# Shaping a minibinder against bacterial dihydrofolate reductase

The target is a bacterial dihydrofolate reductase, the enzyme that reduces dihydrofolate to tetrahydrofolate.

Target sequence: MTEPFLDIVVAMAENGIIGRDGDMPWHLSTDLKHFKALTLGRPMVMGRKTFEAIGKPLPGRETLVVSRDPAFAPDGVTVLSDLDAALEAARASAVAKGVPSFVVAGGGVLYAATIERADRLFVTRVAAAPEGDTRFPPIDPARWELTASEPMVRGPRDSADATFETWTRRR

The binder is a 72-residue protein with three helices.

Starting sequence: MTREERAARFLEFFRAWYERVGDAKDLTKADFQIFQEGFDELGDELDDEDIFRLGFLLRSYRRRRRRADDDF

The two are predicted to dock like this:
Amino acid sequence: MTEPFLDIVVAMAENGIIGRDGDMPWHLSTDLKHFKALTLGRPMVMGRKTFEAIGKPLPGRETLVVSRDPAFAPDGVTVLSDLDAALEAARASAVAKGVPSFVVAGGGVLYAATIERADRLFVTRVAAAPEGDTRFPPIDPARWELTASEPMVRGPRDSADATFETWTRRR
Amino acid sequence: MTREERAARFLEFFRAWYERVGDAKDLTKADFQIFQEGFDELGDELDDEDIFRLGFLLRSYRRRRRRADDDF
């Protein structure tokens, strides 16, 4: 494999909501293990709000944060003001590391800006329909094929049921 | 106490707290301060679950406290 995949990783409600007041409207401890399995060892691109929700760089992932705020310079991440530059840096890093993918991990602005370029969508579909202010863009079935769907085994601290979906760009 | 010993004690305390309580509404101010200090100080000692759980708890606590403080 010579070119790494651009993977989007997202948890969203059945109504498409991914955020409320800068926070997630659910908590799914079991999805954290799934997220790690999808992202470990991969360069990972996110927006500033998503980085601040996590609070620090995740171990084992190169973190690139897109922010136009020149004062935003947290330790342990690469900050770029241009999404195309961040995606190219992540892709080049994936090539240099010999890994098959790099990841976009949110938030809503980045998902909307990157879905047309992504190769795969890894969606945790949360069985909820909360109110919220941030949505994932519609996944057009003419462009995307659902190629895997597996129920999450709900743990005692998970606030909802969920399904792990893989969507592959058609063709 | 060494950095490694502080990290181990912090993680034992936090993980036990999370397994038995695990809700920001039950987080006391004293425990919030301990968790915030550990979150800020530790690096590779925290795994993903620790980071996501701590981050969510700390943000949830600050939001709840900010609303309470706005009443003053």
């Amino acid at each position: 494999m010579t070119e790494p995949f651009l993977d989007i990783v997202v948890a969203m409600a059945e109504n498409g909501i991914i955020g409320r007041d800068g926070d997630m409207p659910w908590h799914l401890s079991t999805d954290l293990k799934h997220f790690k399995a999808l992202t470990l060892g991969r360069p990972m691109v996110m927006g500033r709000k998503t980085f601040e929700a996590i609070g620090k760089p995740l171990p084992g992932r190169e973190t690139l944060v897109v922010s136009r705020d020149p004062a935003f310079a947290p330790d342990g991440v690469t900050v770029l003001s241009d999404l195309d530059a961040a995606l190219e840096a992540a892709r080049a890093s994936a090539v240099a590391k010999g890994v098959p993918s790099f990841v976009v991990a949110g938030g809503g602005v980045l998902y909307a800006a990157t879905i047309e370029r992504a190769d795969r969508l890894f969606v945790t579909r949360v069985a909820a329909a909360p109110e919220g202010d941030t949505r994932f863009p519609p996944i057009d079935p003419a462009r995307w094929e659902l190629t895997a769907s597996e129920p999450m085994v709900r743990g005692p601290r998970d606030s909802a049921d969920a399904t792990f979906e893989t969507w592959t760009r058609r063709r | 106490m060494t950095r490694e010993e502080r990290a181990a004690r912090f993680l034992e305390f936090f993980r036990a707290w999370y397994e038995r309580v695990g809700d920001a509404k039950d987080l006391t101010k004293a425990d919030f301060q301990i968790f915030q200090e550990g979150f800020d100080e530790l690096g590779d000692e925290l795994d993903d679950e620790d980071i996501f759980r701590l981050g969510f708890l700390l943000r949830s606590y600050r939001r709840r406290r900010r609303r309470a403080d706005d009443d003053f």

The site spans the target's helical residues Ser29, Leu32, Phe35, Lys36 and Glu52 to Ile54, and its loop residues Asp23, His27, Gly55 to Pro59, Arg61 and Arg157. Every structure and outcome here comes from computer prediction, with nothing measured in an assay.

Each trial mutates the parent sequence, the best design so far, and is compared with it. Residues belong to the binder unless assigned to the target.

## Helix 3 and its neighbors

Arg20 in helix 1 has no steady target contact, while Ile51 in helix 3 packs against the target's Lys56, Leu58 and Pro59. Would Arg20 to Tyr with Ile51 to Met make predicted binding worse or better? Far worse. The variant has no reliable pose. Flexible methionine may fit less well than branched isoleucine, though either mutation could be responsible.

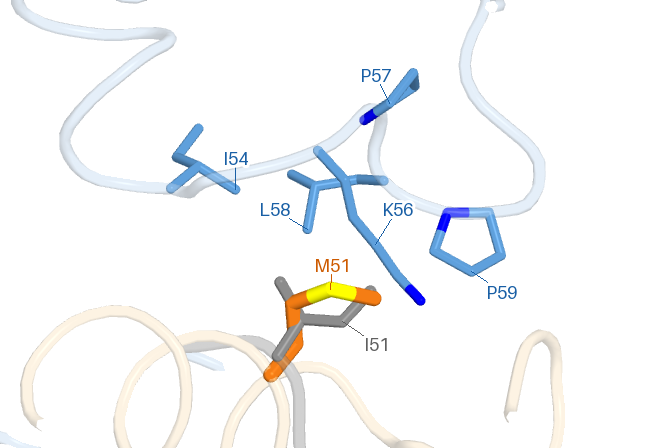
Ile51 to Met beside the target's Lys56, Leu58 and Pro59, with the old side chain gray, the new one orange and target residues blue. Here and below, any dashes link polar atoms that lie close in one sampled model; a bond that most other predictions lack is treated as absent in the text.

Tyr18 in helix 1 rests against the target's Arg157 and Phe39 in helix 2 against its Gly55 and Lys56, each adding a backbone hydrogen bond. With Tyr18 to Arg and Phe39 to Trp, is modelled binding tightened or loosened? Seemingly neither, so the parent sequence stays. Arg18 only grazes the target's Arg157, while tryptophan preserves the phenylalanine's contacts, suggesting room for a larger ring.

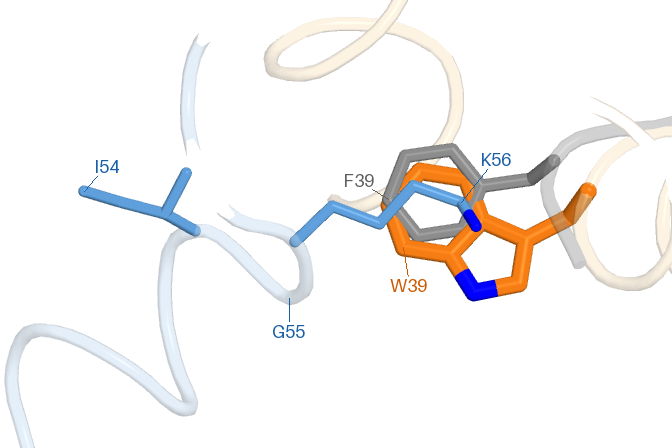
Phe39 to Trp beside the target's Ile54, Gly55 and Lys56.

Glu19 in helix 1 brushes the target's Arg157, and Asp48 in helix 3 lies against the target's Lys36 and forms a salt bridge with its Arg61. Are Glu19 to Leu and Asp48 to Asn predicted to strengthen or weaken binding? To weaken it greatly, leaving no dependable pose. Neutral asparagine cannot form that salt bridge, a plausible cause, although a second negative charge disappears with Glu19.

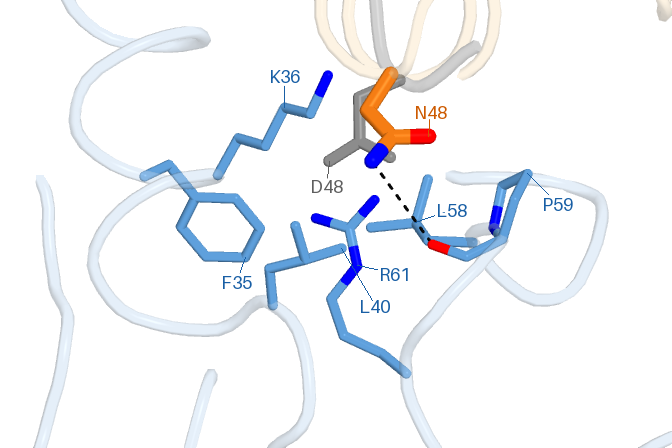
Asp48 to Asn near the target's Lys36 and Arg61.

Leu46, in the loop before helix 3, skims the target's Lys56 and Pro59, and Gly55 in helix 3 skims its Ala53 and Ile54. How does the variant with Leu46 to Glu and Gly55 to His compare in predicted affinity? It falls short. Glu46 pairs with the target's Lys56, while His55 packs against target residues 53 to 55 and hydrogen-bonds to the backbone of its Glu52 and Ala53. However, Arg59 stops packing on the target's Ala53 and Phe52 leaves its Phe35. Histidine may crowd a close approach that glycine allows.

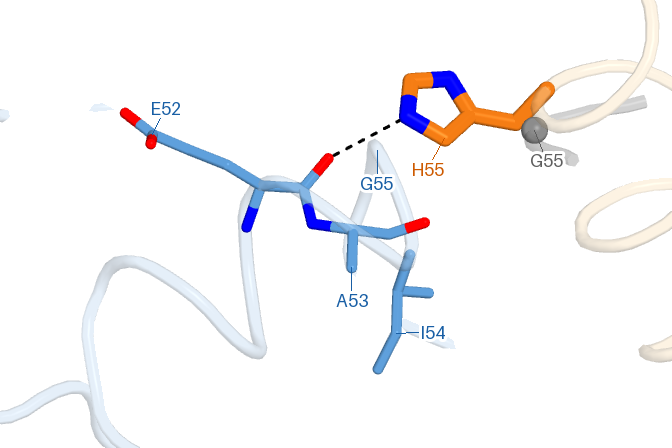
Gly55 to His beside the target's Glu52, Ala53, Ile54 and Gly55.

Neither Arg20 nor the loop residue Glu45 steadily touches the target. Gain, loss or no change in predicted binding from Arg20 to Thr and Glu45 to Leu? A loss. The replacements make no steady contact either, but backbone hydrogen bonds to the target's Lys56 shift from Phe39 and Leu42 to Asp40, and Arg53 nears the target's like-charged Arg157. Any effect is probably indirect.

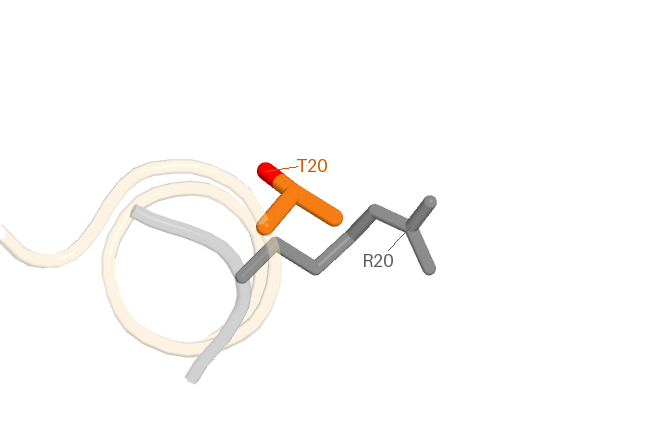
Arg20 to Thr, with the old binder laid onto the new pose and no target residue close enough to draw.

Tyr18 still meets the target's Arg157, and Phe56 in helix 3 lies against its Asp23. Would Tyr18 to Met with Phe56 to Lys make modelled binding worse or better? Better, and this becomes the parent sequence. Met18 has no steady contact, but Lys56 forms a salt bridge with the target's Asp23, and Glu49 now engages the target's Ser29 and Arg157. Lysine plausibly suits an acidic neighbor better than phenylalanine does, though neither mutation is tested alone.

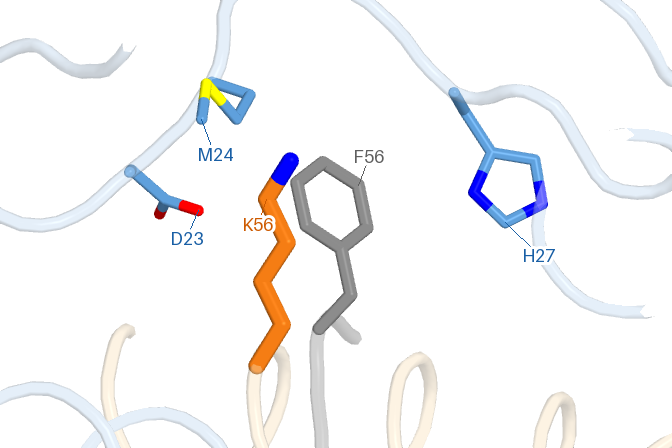
Phe56 to Lys near the target's Asp23, Met24 and His27.

## The binder's loops

Asp26 in the first loop and Asp69 late in helix 3 lack steady contacts, while Leu46 grazes the target's Lys56 and Pro59. With Asp26 to Leu, Leu46 to Met and Asp69 to Gly, is predicted binding tightened or loosened? Loosened, by the look of it. Met46 brushes only the target's Pro59, the other two remain out of contact, and Leu42 and Ile51 let go of the target's Lys56. These small shifts identify no clear cause.

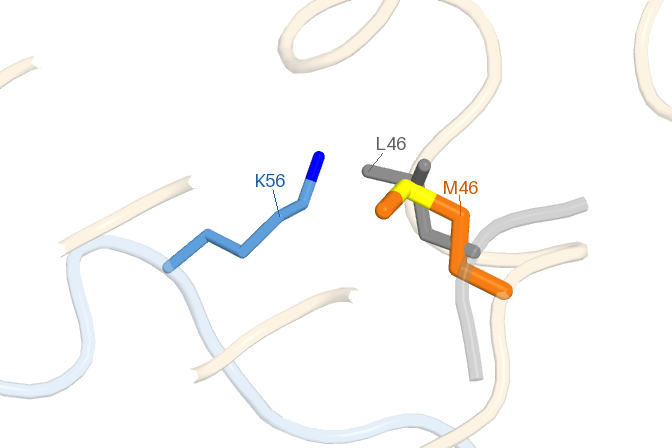
Leu46 to Met near the target's Lys56.

The loop residues Gly43 and Leu46 both lightly touch the target's Lys56 and Pro59. Are Gly43 to Ser and Leu46 to Met predicted to strengthen or weaken binding? To strengthen it, and both are carried forward. Ser43 packs against the target's Lys56 and Asp40 forms a salt bridge with it, while that lysine loses its backbone bonds with Phe39 and Leu42 and its packing with Ile51. Met46 behaves as in the previous trial, so serine is the likelier contributor, perhaps by steadying the loop.

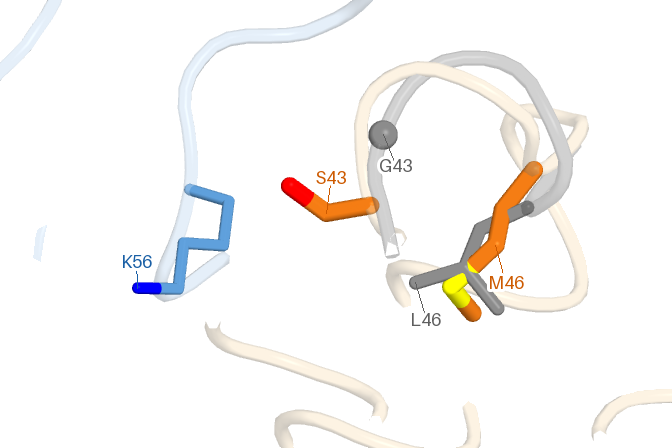
Gly43 to Ser and Leu46 to Met near the target's Lys56.

## The face of helix 3

Glu49 hydrogen-bonds to the target's Ser29, packs against its Leu32 and forms a salt bridge with its Arg157. Phe52 nestles among the target's Leu32, Ile54 and Leu58. How does predicted affinity compare after Glu49 to Arg and Phe52 to Leu? It falls far short. Arg49 keeps the hydrogen bond but brings positive charge beside the target's Arg157, and Leu52 no longer reaches its Leu58. Repulsion and a less well filled hydrophobic patch probably both matter.

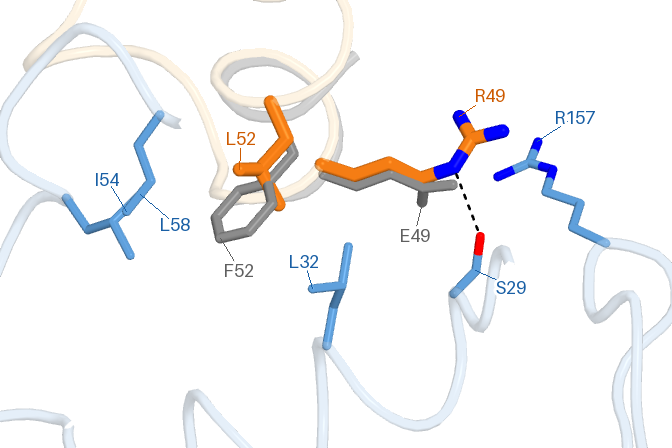
Glu49 to Arg and Phe52 to Leu among the target's Ser29, Leu32, Ile54, Leu58 and Arg157.

Glu49 has those same partners, and Ile51 now rests on the target's Leu58 and Pro59. Gain, loss or no change in modelled binding from Glu49 to Arg and Ile51 to Tyr? A large loss, with no trustworthy pose. Both substitutions tried at position 51 accompany this result, hinting at a need for isoleucine's shape, but the charge reversal clouds the inference.

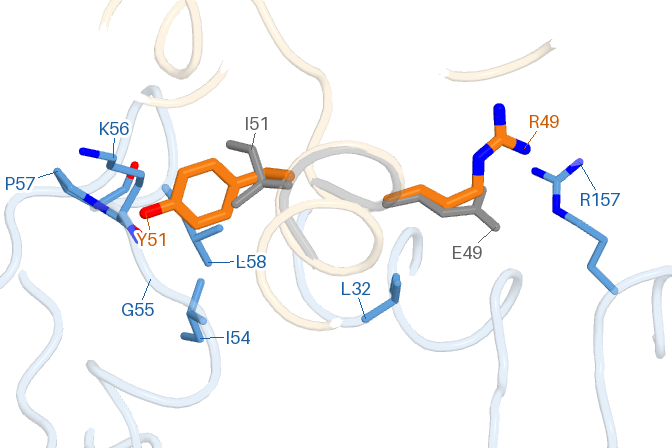
Ile51 to Tyr and Glu49 to Arg, laid onto the earlier design's pose, near the target's Leu32, Leu58 and Arg157.

## Around the interface and across it

Glu45 in the loop and Arg64 and Asp69 in helix 3 have no steady target partners. Would Glu45 to Leu, Arg64 to Tyr and Asp69 to Gly make predicted binding worse or better? Better, and all three enter the parent sequence. None gains a steady contact, so the interface offers no explanation. Leu45 and Gly69 each appeared in a weaker variant earlier, a reminder that a mutation cannot be judged from one combination.

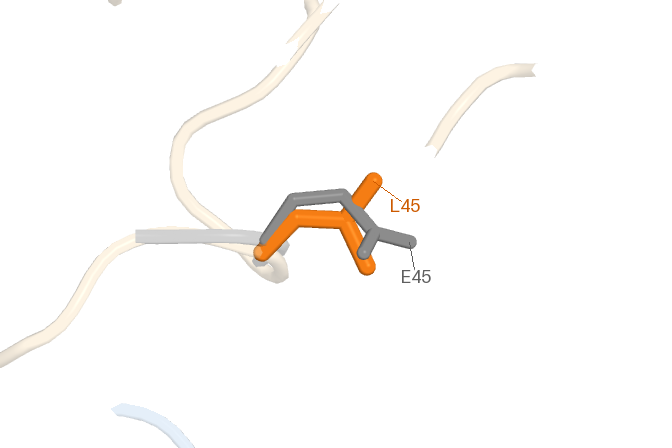
Glu45 to Leu, with no target residue close enough to draw.

Val21 in helix 1 once made a backbone hydrogen bond to the target's Arg157 but now lacks steady contact, as does Asp71 at the end of helix 3. With Val21 to Asn and Asp71 to Pro, is computed binding tightened or loosened? Seemingly neither, and they are not kept. Both stay off the target, and proline probably has little helix to disrupt so near the terminus.

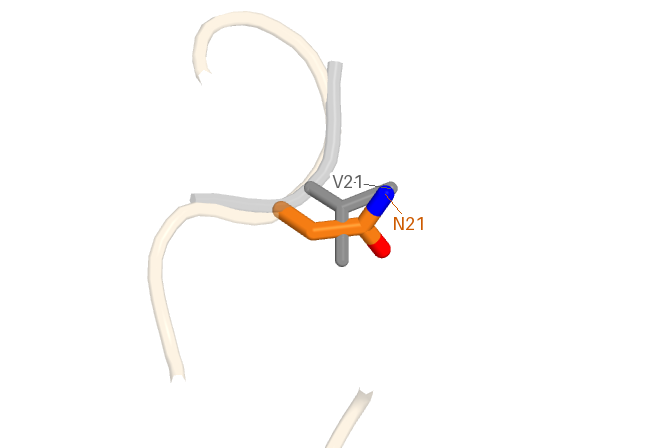
Val21 to Asn, with no target residue nearby.

Leu27 in the first loop and Asp31 in helix 2 make no lasting target contact. Are Leu27 to Met and Asp31 to Glu predicted to strengthen or weaken binding? Neither, so the parent sequence stands. The new residues also stay clear, and each preserves its predecessor's hydrophobic or acidic character.

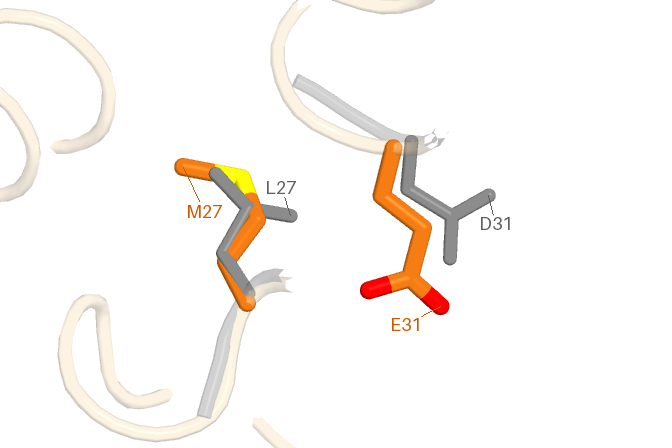
Leu27 to Met and Asp31 to Glu, with no target residue in range.

Phe39 covers the target's Gly55 and Lys56, and Phe52 its Leu32, Ile54 and Leu58. How does Phe39 to Val with Phe52 to His compare in expected affinity? It falls far short. Val39 loses the target's Gly55, and His52, like leucine before it, loses the target's Leu58. Both positions seem to favor a large hydrophobic ring, though their contributions cannot be separated.

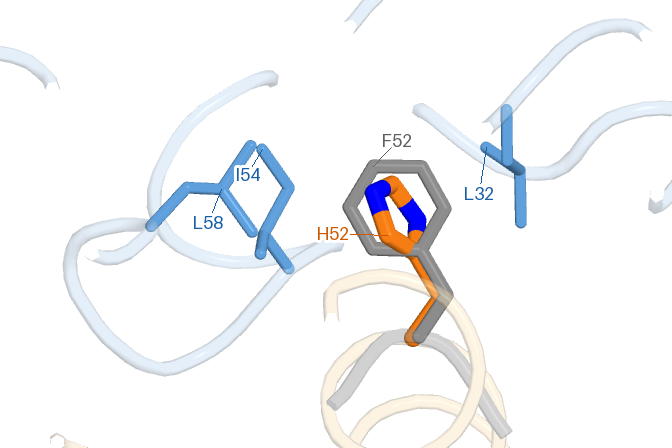
Phe52 to His beside the target's Leu32, Ile54 and Leu58.

Asp31 and the terminal Phe72 have no regular contact with the target. Gain, loss or no change in predicted binding from Asp31 to Glu and Phe72 to Leu? No real change, and neither is adopted. Both replacements remain outside the interface, which probably explains the tolerance.

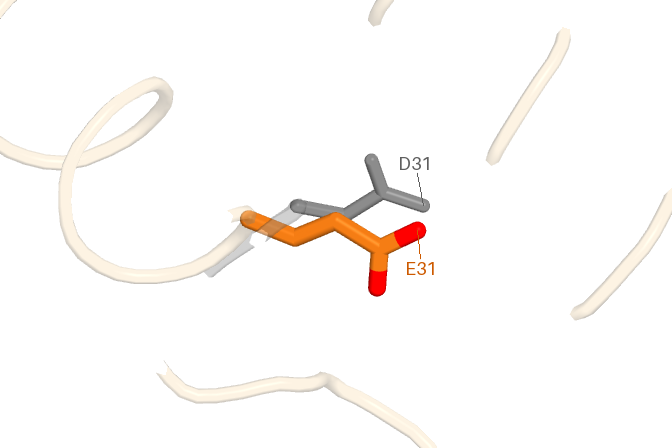
Asp31 to Glu, with no target residue close enough to show.

Phe13 in helix 1, Arg65 in helix 3 and Phe72 all lack steady target partners. Would Phe13 to Glu, Arg65 to Ala and Phe72 to Leu make modelled binding worse or better? Neither, leaving the parent sequence in place. No steady contacts appear at these positions, which may be why such sizable chemical changes pass unnoticed.

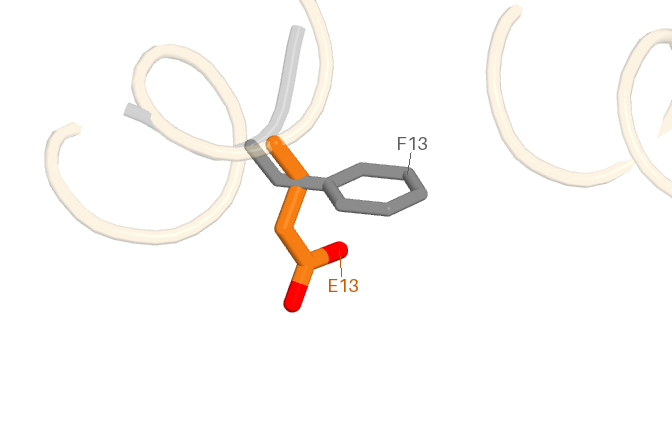
Phe13 to Glu, with no target residue near enough to draw.

Like Phe13, Phe32 in helix 2 makes no steady target contact. With Phe13 to Glu and Phe32 to Tyr, is predicted binding tightened or loosened? Seemingly neither, so they are set aside. Neither replacement engages the target, although similar predicted binding does not establish that the fold is equally stable.

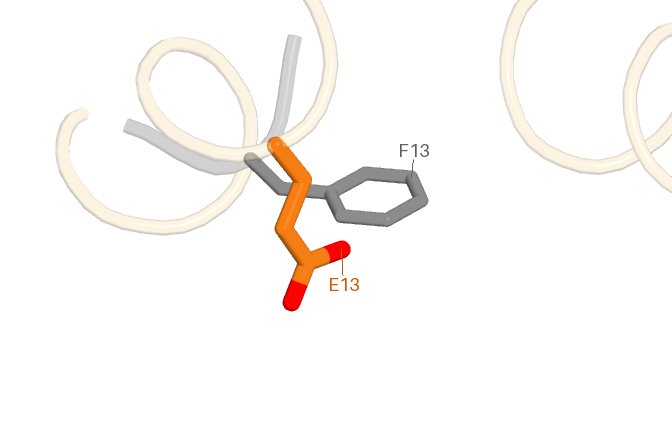
Phe13 to Glu, without any target residue in range.

The loop's Asp44 grazes the target's Pro59. In helix 3, Glu49 pairs with the target's Arg157 and Arg63 now pairs with its Asp23. Are Asp44 to Tyr, Glu49 to Arg and Arg63 to Glu predicted to strengthen or weaken binding? To weaken it. Tyr44 touches just as lightly, Arg49 again faces a like charge, and Glu63 loses contact. The two broken salt bridges are the likely cause.

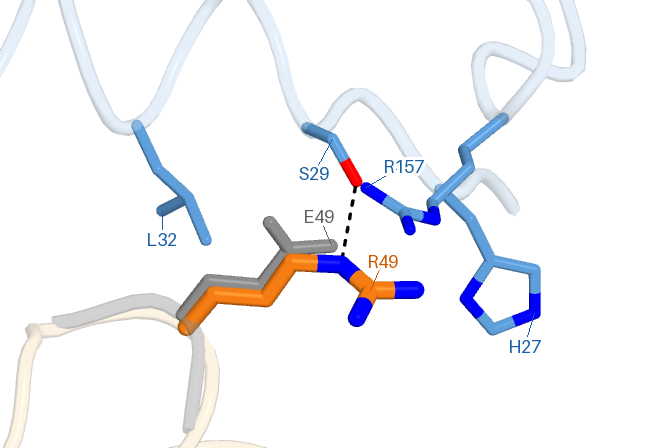
Glu49 to Arg near the target's His27, Ser29, Leu32 and Arg157.

## What the target asks of a binder

The best design carries Tyr18 to Met, Gly43 to Ser, Glu45 to Leu, Leu46 to Met, Phe56 to Lys, Arg64 to Tyr and Asp69 to Gly. It is predicted to bind far better than the start, with a confidently modelled interface.

Final sequence: MTREERAARFLEFFRAWMERVGDAKDLTKADFQIFQEGFDELSDLMDDEDIFRLGKLLRSYRRYRRRAGDDF

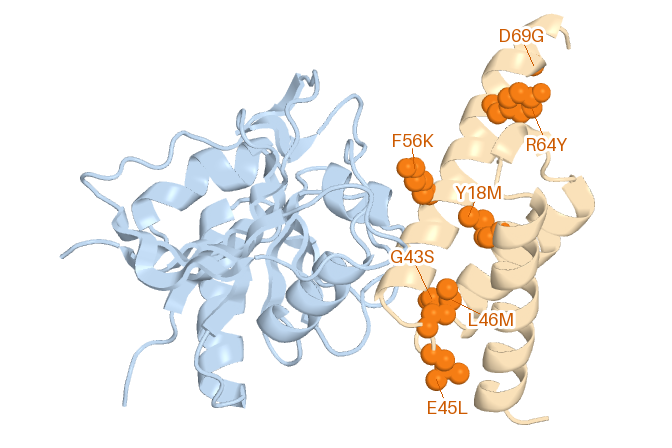
The final complex, with the target pale blue, the binder pale orange and side chains that differ from the start as orange spheres.

The predictions favor a hydrophobic center: Phe52 against the target's Leu32, Ile54 and Leu58, and Ile51 against its Leu58 and Pro59. Beside it, they favor a large ring at position 39 over the target's Gly55 and Lys56, with Ser43 and acidic Asp40 also meeting that lysine.

Around the center, they favor complementary charges. Asp48 faces the target's Arg61, Glu49 faces its Arg157 while hydrogen-bonding to its Ser29, and Arg59 and Arg63 face its Asp23. The binder's Lys56 arrives with an improvement but is not among the final model's steady contacts.

Since mutations always come in groups, the cautions are inferences. The predictions discourage shrinking the rings at positions 39 and 52, replacing Ile51, adding bulk at Gly55, neutralizing Asp48, or reversing the charge of Glu49 or Arg63.